Target, the HicB-like antitoxin domain-containing protein from Gammaproteobacteria: MKFAVYLHKADSGGYSGFVPDIIGCIFAGDTIDNAIVDATEAIDAHLESLADRGKTLPEAKDISAHLDDEDCQNGIWAYVDIDVSKYDGKAVKLNITLPQNLLVRIDTFVETHKEFNSRSGFLADLARRELAKA

Starting design, a 93-residue minibinder: SYKEMMEKGVERLEQLAKEAGLEEDVLVKQAIKLLQELADKSEGNSDALKRGLEVLRVAAIEMKKEAEADGDDKAKADFAQFVKETEALLAAL

Backbone model:
């Protein structure tokens, strides 16, 4: 999941910012690279807290959704890519029924798209993306 | 001193967080962590203080947003006042 982060150079030097799609997620660093490392840690901490409280993860909107935000003018935008699968909780085994030819197509697709790791990973990712739209 | 001003800012943040029931809040913990890292790197100069006050201001703004989202009008007003306090301190530097 790619979160837009906004950062601004301070008059005294260094950078500080926040994550528009995660209320309360702040970060800082002496350089842009250090600030992005701190942003990654801050996002992970916020998502872990949300998951521990049983809350849904926030939707990661495109930078274009935030360009008119008065708090995000004349600074720097970046994306931080977070593996959110660790916040889904403990895996539960279940039995489901799908059409056989659909399963073959899913398995073939997953074999060529290693980012999903498995049939279960593919289904979980699609469900996660659709639920984030609500 | 510059160190004393930063310590007072941290105490104010901790007090407001306690009054709002936010002692374990991720934003509060992150703000304190960032301020401690700046203090550890600081020789007590005005640049370190300015960076610390900027962190406090951003934290106060985000706490105000959290209070608004939670519908806590008292906390929203308290953090709005904290934003003004941090802005006044930055303007004095």
């Amino acid at each position: 999941m790619k979160f837009a982060v906004y950062l601004h150079k301070a008059d005294s030097g260094g950078y500080s910012g926040f994550v528009p799609d995660i209320i309360g997620c702040i970060f800082a660093g002496d350089t842009i690279d250090n600030a992005i490392v701190d942003a990654t840690e801050a996002i992970d901490a916020h998502l872990e807290s949300l998951a521990d409280r049983g809350k849904t993860l926030p939707e990661a909107k495109d930078i274009s959704a935030h360009l008119d935000d008065e708090d995000c003018q004349n600074g720097i935008w970046a994306y931080v890519d977070i593996d959110v699968s660790k916040y889904d909780g403990k895996a539960v085994k279940l039995n489901i029924t799908l059409p056989q030819n659909l399963l073959v197509r899913i398995d073939t697709f997953v074999e060529t798209h290693k980012e999903f790791n498995s049939r279960s990973g593919f289904l979980a990712d699609l469900a996660r993306r659709e639920l984030a739209k609500a | 001193s510059y160190k004393e001003m930063m310590e007072k800012g941290v105490e104010r943040l901790e007090q407001l967080a306690k009054e709002a029931g936010l002692e374990e809040d991720v934003l509060v913990k992150q703000a304190i962590k960032l301020l401690q890292e700046l203090a550890d790197k600081s020789e007590g100069n005005s640049d370190a203080l300015k960076r610390g006050l900027e962190v406090l201001r951003v934290a106060a703004i985000e706490m105000k947003k959290e209070a608004e989202a939670d519908g806590d009008d008292k906390a929203k007003a308290d953090f709005a006042q904290f934003v003004k306090e941090t802005e006044a301190l930055l303007a004095a530097l």

The site comprises target strands bearing Ala10, Phe18 and Ile26 to Ala28, loops around Ser12 and Gly24, and a helical face from Asp38 to Ser49. The binder's second helix meets that face and the Ile26 strand, while its third runs across the strands and loops. All structures and outcomes here are computational predictions, and none has been checked by experiment. Each candidate is made from, and compared with, the best design so far, called the incumbent.

The first candidate changes glutamate 62 to aspartate in the third helix, and computed binding goes down. Glu62 rests against target Phe18, Gly24 and Ile26 and hydrogen-bonds to the Gly24 backbone. The variant cannot be placed reliably, but a side chain one carbon shorter may fail to reach that backbone.

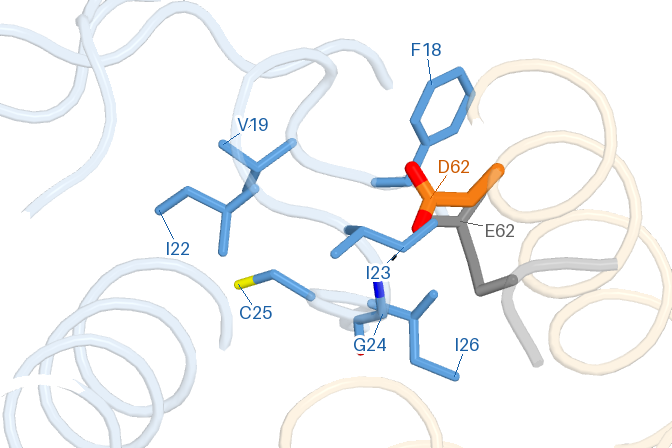
Glutamate 62 to aspartate near target Phe18, Gly24 and Ile26, with the old side chain gray, the new one orange and target residues blue. Here and below, any dashes link polar atoms that lie close in one sampled model; only those that persist from model to model count as bonds in the text.

Changing glutamate 62 to tryptophan also lowers computed binding. The binding geometry is again uncertain, although a bulky indole is plausibly a poor substitute for a flexible carboxylate beside the target's Gly24 loop.

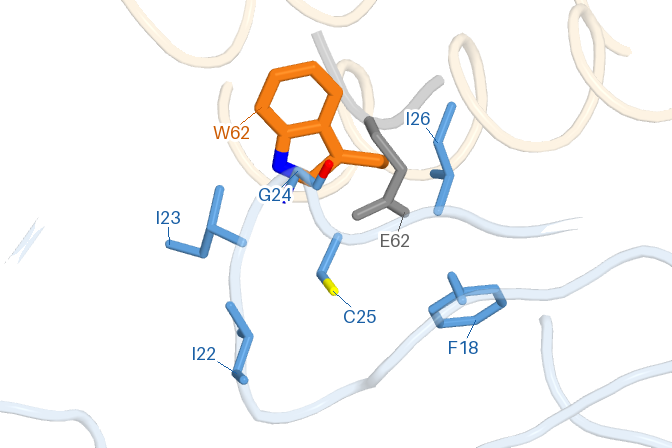
Glutamate 62 to tryptophan, with target Phe18 and Ile22 to Ile26.

With leucine 34 to valine, in the second helix, the modelled interface deteriorates. Leu34 lies on target Ile26, Phe27 and Ala28. The shorter, beta-branched valine may cover this strand less well, though no dependable complex is available to show it.

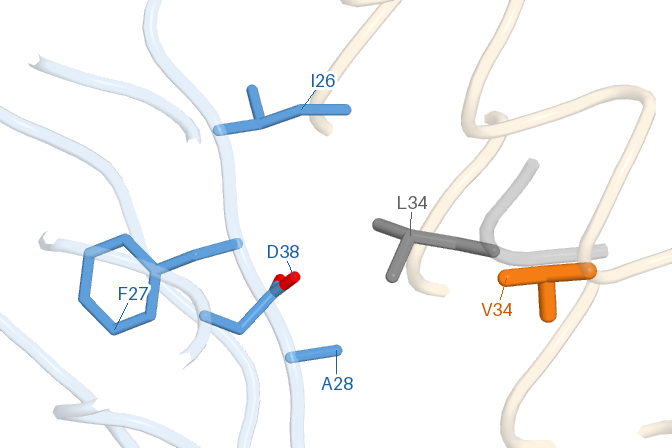
Leucine 34 to valine, overlaid on the earlier design's pose, with target Ile26, Phe27 and Ala28.

The replacement of leucine 27 to aspartate, also in the second helix, sends computed binding up sharply. Leu27 touches target Gly24 and Ile26, whereas Asp27 sits against Gly24, Cys25 and His46 and hydrogen-bonds to the histidine. A compact polar group appears to suit this spot between loop backbone and imidazole better than a hydrocarbon. Nearby, binder Ala31 gains contact with Ile26, Val26 trades His46 for Ser49, and Gln30 gives up its packing and hydrogen bond at Ile26 to touch Ala45. This candidate becomes the incumbent.

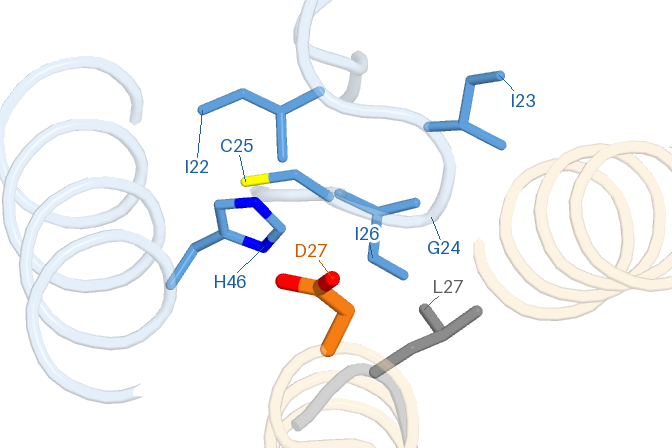
Leucine 27 to aspartate, with target Gly24, Cys25, Ile26 and His46.

A candidate combining alanine 31 to valine with glutamate 62 to leucine is predicted to bind far worse. Both original residues touch target Ile26, and the new contacts cannot be assigned with confidence. Valine may crowd the strand, and a leucine side chain cannot hydrogen-bond to Gly24, but the two effects are not separated.

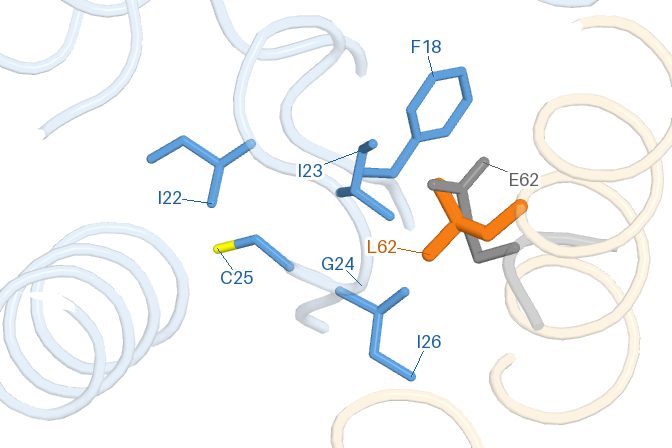
Glutamate 62 to leucine, with target Phe18, Gly24 and Ile26.

Pairing aspartate 27 to glutamine with aspartate 47 to histidine makes the modelled interface deteriorate severely. Asp47 only grazes target Ser12, while Asp27 bonds to His46. Glutamine could be too long for that arrangement, but with a second replacement present and no trustworthy placement, the cause remains open.

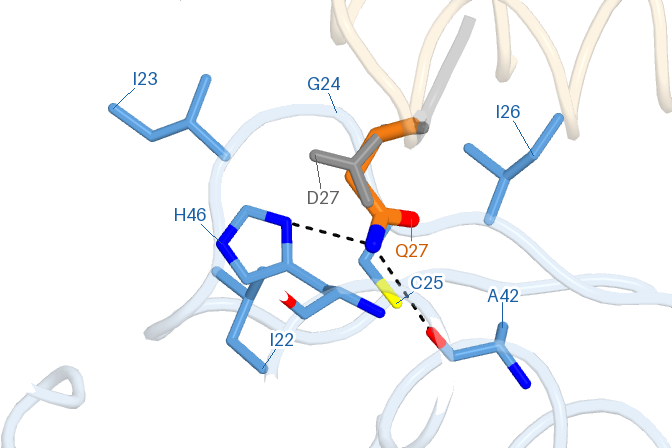
Aspartate 27 to glutamine, with target Gly24, Cys25 and His46.

Changing arginine 51 to asparagine, in the third helix, improves the modelled interface. In the incumbent, Arg51 forms a salt bridge with target Asp30 and a hydrogen bond to the Gly29 backbone. Asn51 gives these up, keeps a backbone hydrogen bond to Ser12, and adds packing and side-chain hydrogen bonding there, along with a bond to the Gly14 backbone. The short amide seems well matched to this serine- and glycine-rich loop, and it is carried forward.

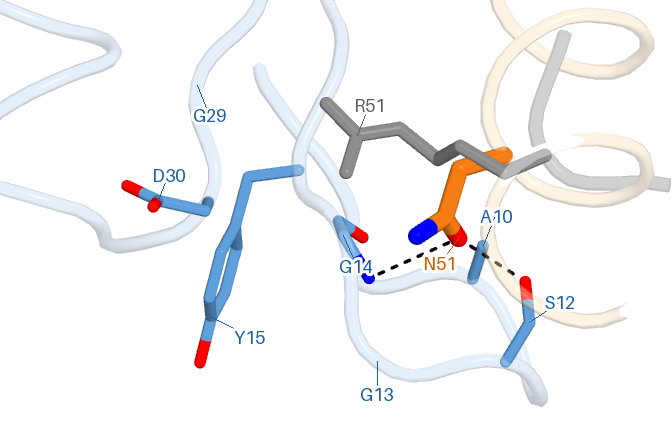
Arginine 51 to asparagine, with target Ser12, Gly14, Gly29 and Asp30.

Aspartate 47 to asparagine together with glutamate 66 to alanine leaves computed binding about level. Either residue at 47 touches target Ser12. Glu66 lies against Ile23 and Gly24, whereas alanine only brushes Ile23, so that packing may contribute little. The incumbent stays.

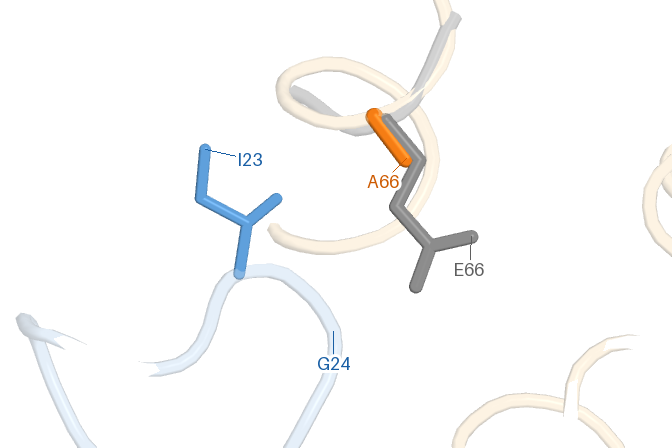
Glutamate 66 to alanine, with target Ile23 and Gly24.

The next candidate, glutamine 30 to arginine with glutamate 66 to methionine, is predicted to bind better. Gln30 has no persistent target contact in the incumbent. Arg30 forms salt bridges with target Asp38 and Glu41, hydrogen-bonds to the Asp38 backbone and lies along Glu41 and Ala42. Met66 retains the contacts with Ile23 and Gly24, while binder Val58 gains Phe18 and Leu34 loses Ala28. Charge pairing with the acidic helix is a plausible explanation, although neither replacement is tested alone. Both are carried forward.

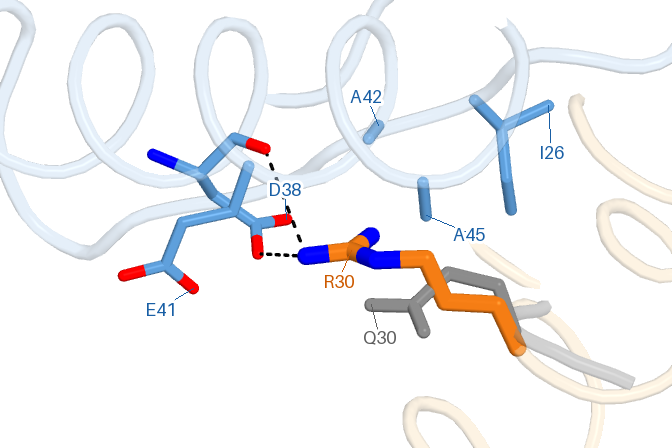
Glutamine 30 to arginine, with target Asp38, Glu41 and Ala42.

Shortening glutamate 54 to aspartate makes no appreciable difference to computed binding. Asp54 keeps the contact with target Ala10 and adds hydrogen bonds to His8 and Ser16. The contacts do not explain why these bonds bring no gain, and Glu54 is retained.

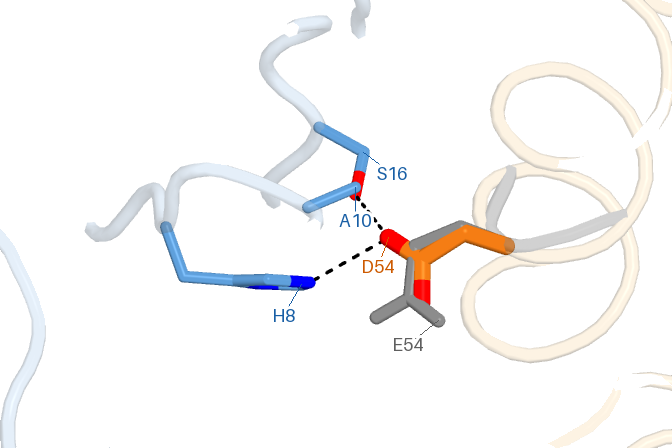
Glutamate 54 to aspartate, with target His8, Ala10 and Ser16.

With valine 26 to proline and arginine 30 to asparagine, computed binding goes down. Pro26 touches target Ser49 as valine does, but Asn30 keeps none of the arginine's contacts with the acidic helix. That loss may outweigh the contacts binder Leu34 regains with Ile26 and Ala28. Proline could also disturb the binder's helix.

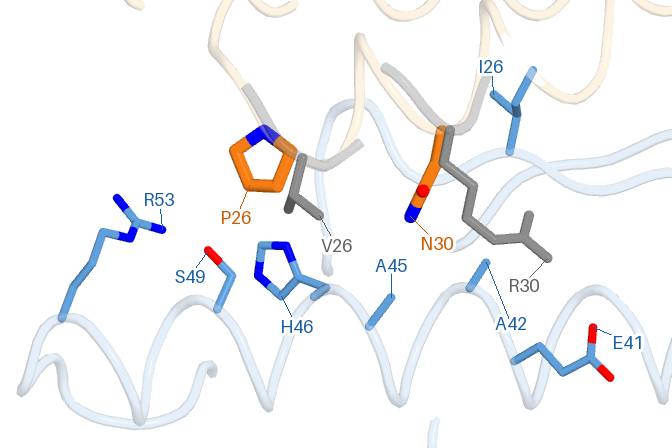
Arginine 30 to asparagine and valine 26 to proline, with target Glu41, Ala42 and Ser49.

Valine 26 to leucine combined with aspartate 27 to serine is likewise predicted to bind worse. Leu26 still meets target Ser49. Ser27 preserves the Gly24 contact and the His46 hydrogen bond but no longer packs against Cys25 or His46. Serine may be too small to fill the space, although a cost from leucine cannot be excluded.

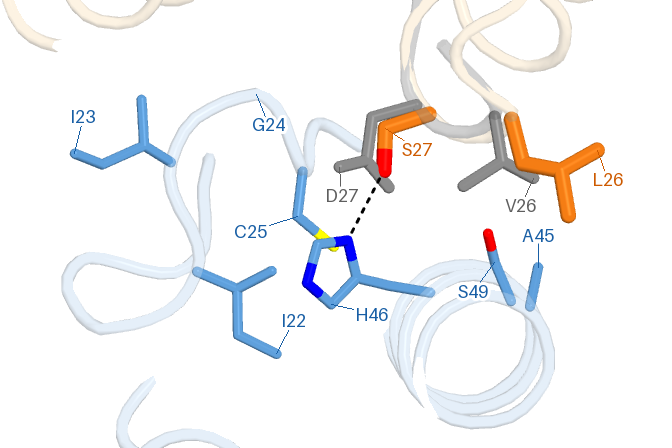
Aspartate 27 to serine and valine 26 to leucine, with target Gly24, Cys25, His46 and Ser49.

When glutamate 62 to tryptophan is tried on the present incumbent, computed binding falls steeply. The indole keeps target Phe18, Gly24 and Ile26 and spreads onto Val19, Pro20, Ile23 and Cys25, hydrogen-bonding to the backbone of Cys25 instead of Gly24. Broader contact apparently does not compensate for losing the glutamate's particular fit.

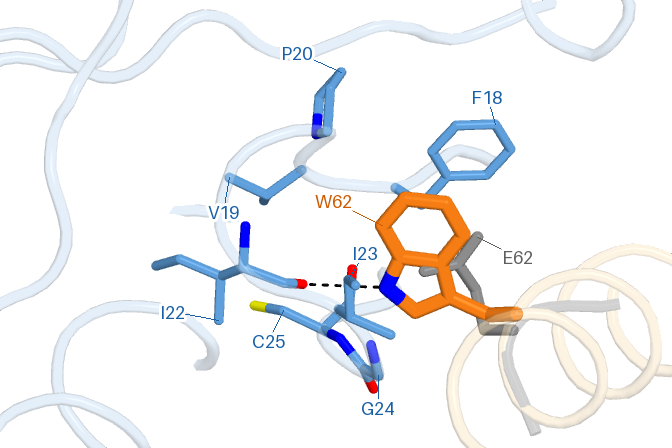
Glutamate 62 to tryptophan, with target Phe18, Val19, Pro20 and Cys25.

Glutamate 62 to leucine, now on its own, causes a large deterioration in the modelled interface. Leucine touches the same target residues as glutamate but lacks the hydrogen bond to Gly24, which suggests that this bond matters. The changes extend to the second helix, where Arg30 loses its packing and salt bridge with target Glu41 and Ala31 loses Ile26, although Leu34 picks up Ala28.

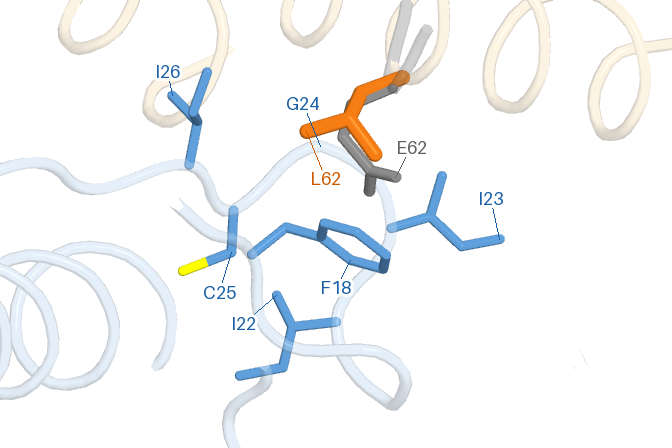
Glutamate 62 to leucine, with target Phe18 and Ile22 to Ile26.

A candidate carrying lysine 50 to arginine and methionine 66 to alanine is predicted to bind about as well as the incumbent. Arg50 touches target Ser12 as lysine does, and Ala66 loses Gly24 and scarcely reaches Ile23. The backbone hydrogen bond to Ser12 passes from binder Asn51 to Asp47, and Val55 gains contact with target Ser16. Position 66 again appears tolerant, and neither replacement is kept.

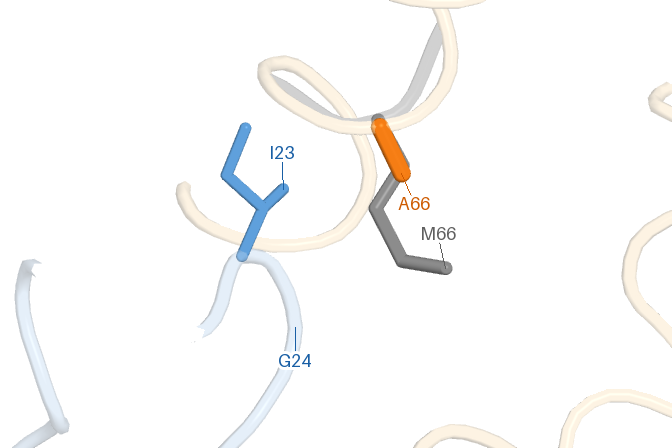
Methionine 66 to alanine, with target Ile23 and Gly24.

Changing aspartate 27 to asparagine leaves computed binding essentially unchanged. Asn27 no longer packs against target His46 but still hydrogen-bonds to it and touches Gly24 and Cys25. Size and hydrogen bonding therefore seem more important here than negative charge. Asp27 stays.

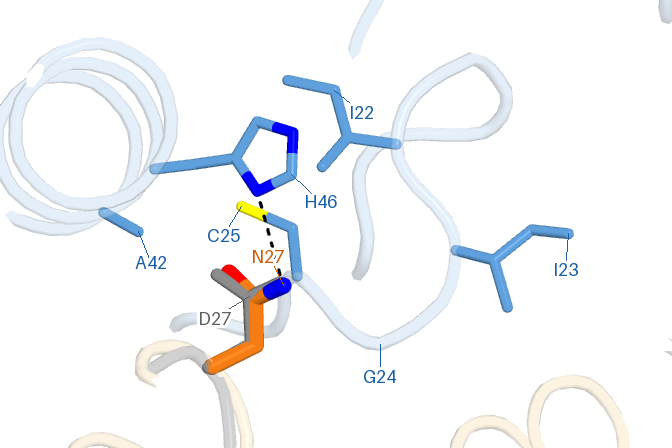
Aspartate 27 to asparagine, with target Gly24, Cys25 and His46.

With glutamine 36 to lysine, computed binding holds steady. Neither residue at this second-helix position makes lasting contact with the target, which probably explains the indifference, and the incumbent stands.

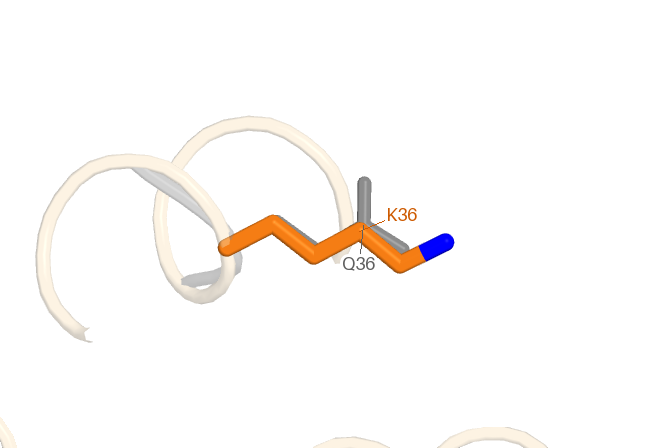
Glutamine 36 to lysine, with no target residue close enough to be drawn.

The best design overall carries leucine 27 to aspartate, glutamine 30 to arginine, arginine 51 to asparagine and glutamate 66 to methionine. Its interface is modelled with confidence, and it is predicted to bind far better than the starting design.

Final sequence: SYKEMMEKGVERLEQLAKEAGLEEDVDVKRAIKLLQELADKSEGNSDALKNGLEVLRVAAIEMKKMAEADGDDKAKADFAQFVKETEALLAAL

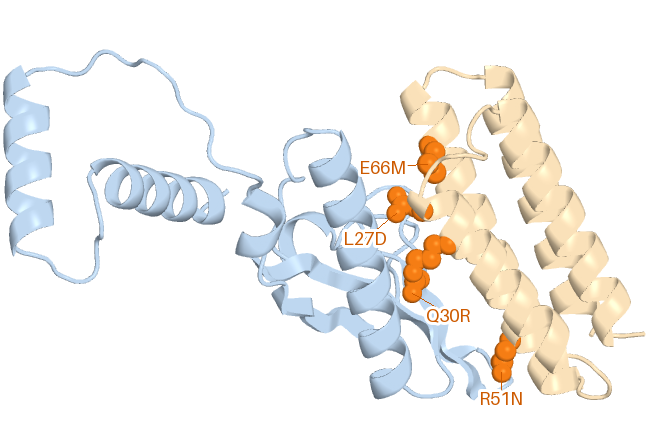
The whole final complex, with the target pale blue, the binder pale orange and side chains that differ from the start as orange spheres.

Against this target, the predictions favor well-fitted polar side chains around a modest hydrophobic centre. Binder position 27 does best with aspartate or asparagine, bonded to target His46 and seated against Gly24 and Cys25. Position 62 favors glutamate, which reaches the Gly24 backbone, and position 51 favors asparagine at the Ser12 loop. Arginine at 30 complements target Asp38 and Glu41, though its support comes only from paired replacements. In the centre, binder Ala31, Leu34, Val55 and Val58 cover target Phe18 and Ile26 to Ala28. Positions 36, 47, 50, 54 and 66 each accept at least one alternative with little predicted effect.

The predictions disfavor aspartate, leucine or tryptophan at 62, leucine at 27 and valine at 34. Glutamine or serine at 27, asparagine at 30, valine at 31, histidine at 47 and proline or leucine at 26 also warrant caution, although each fares poorly only as part of a pair. Added contacts alone do not reliably raise computed binding, which appears to depend more on side chains of suitable length meeting the target's particular polar groups.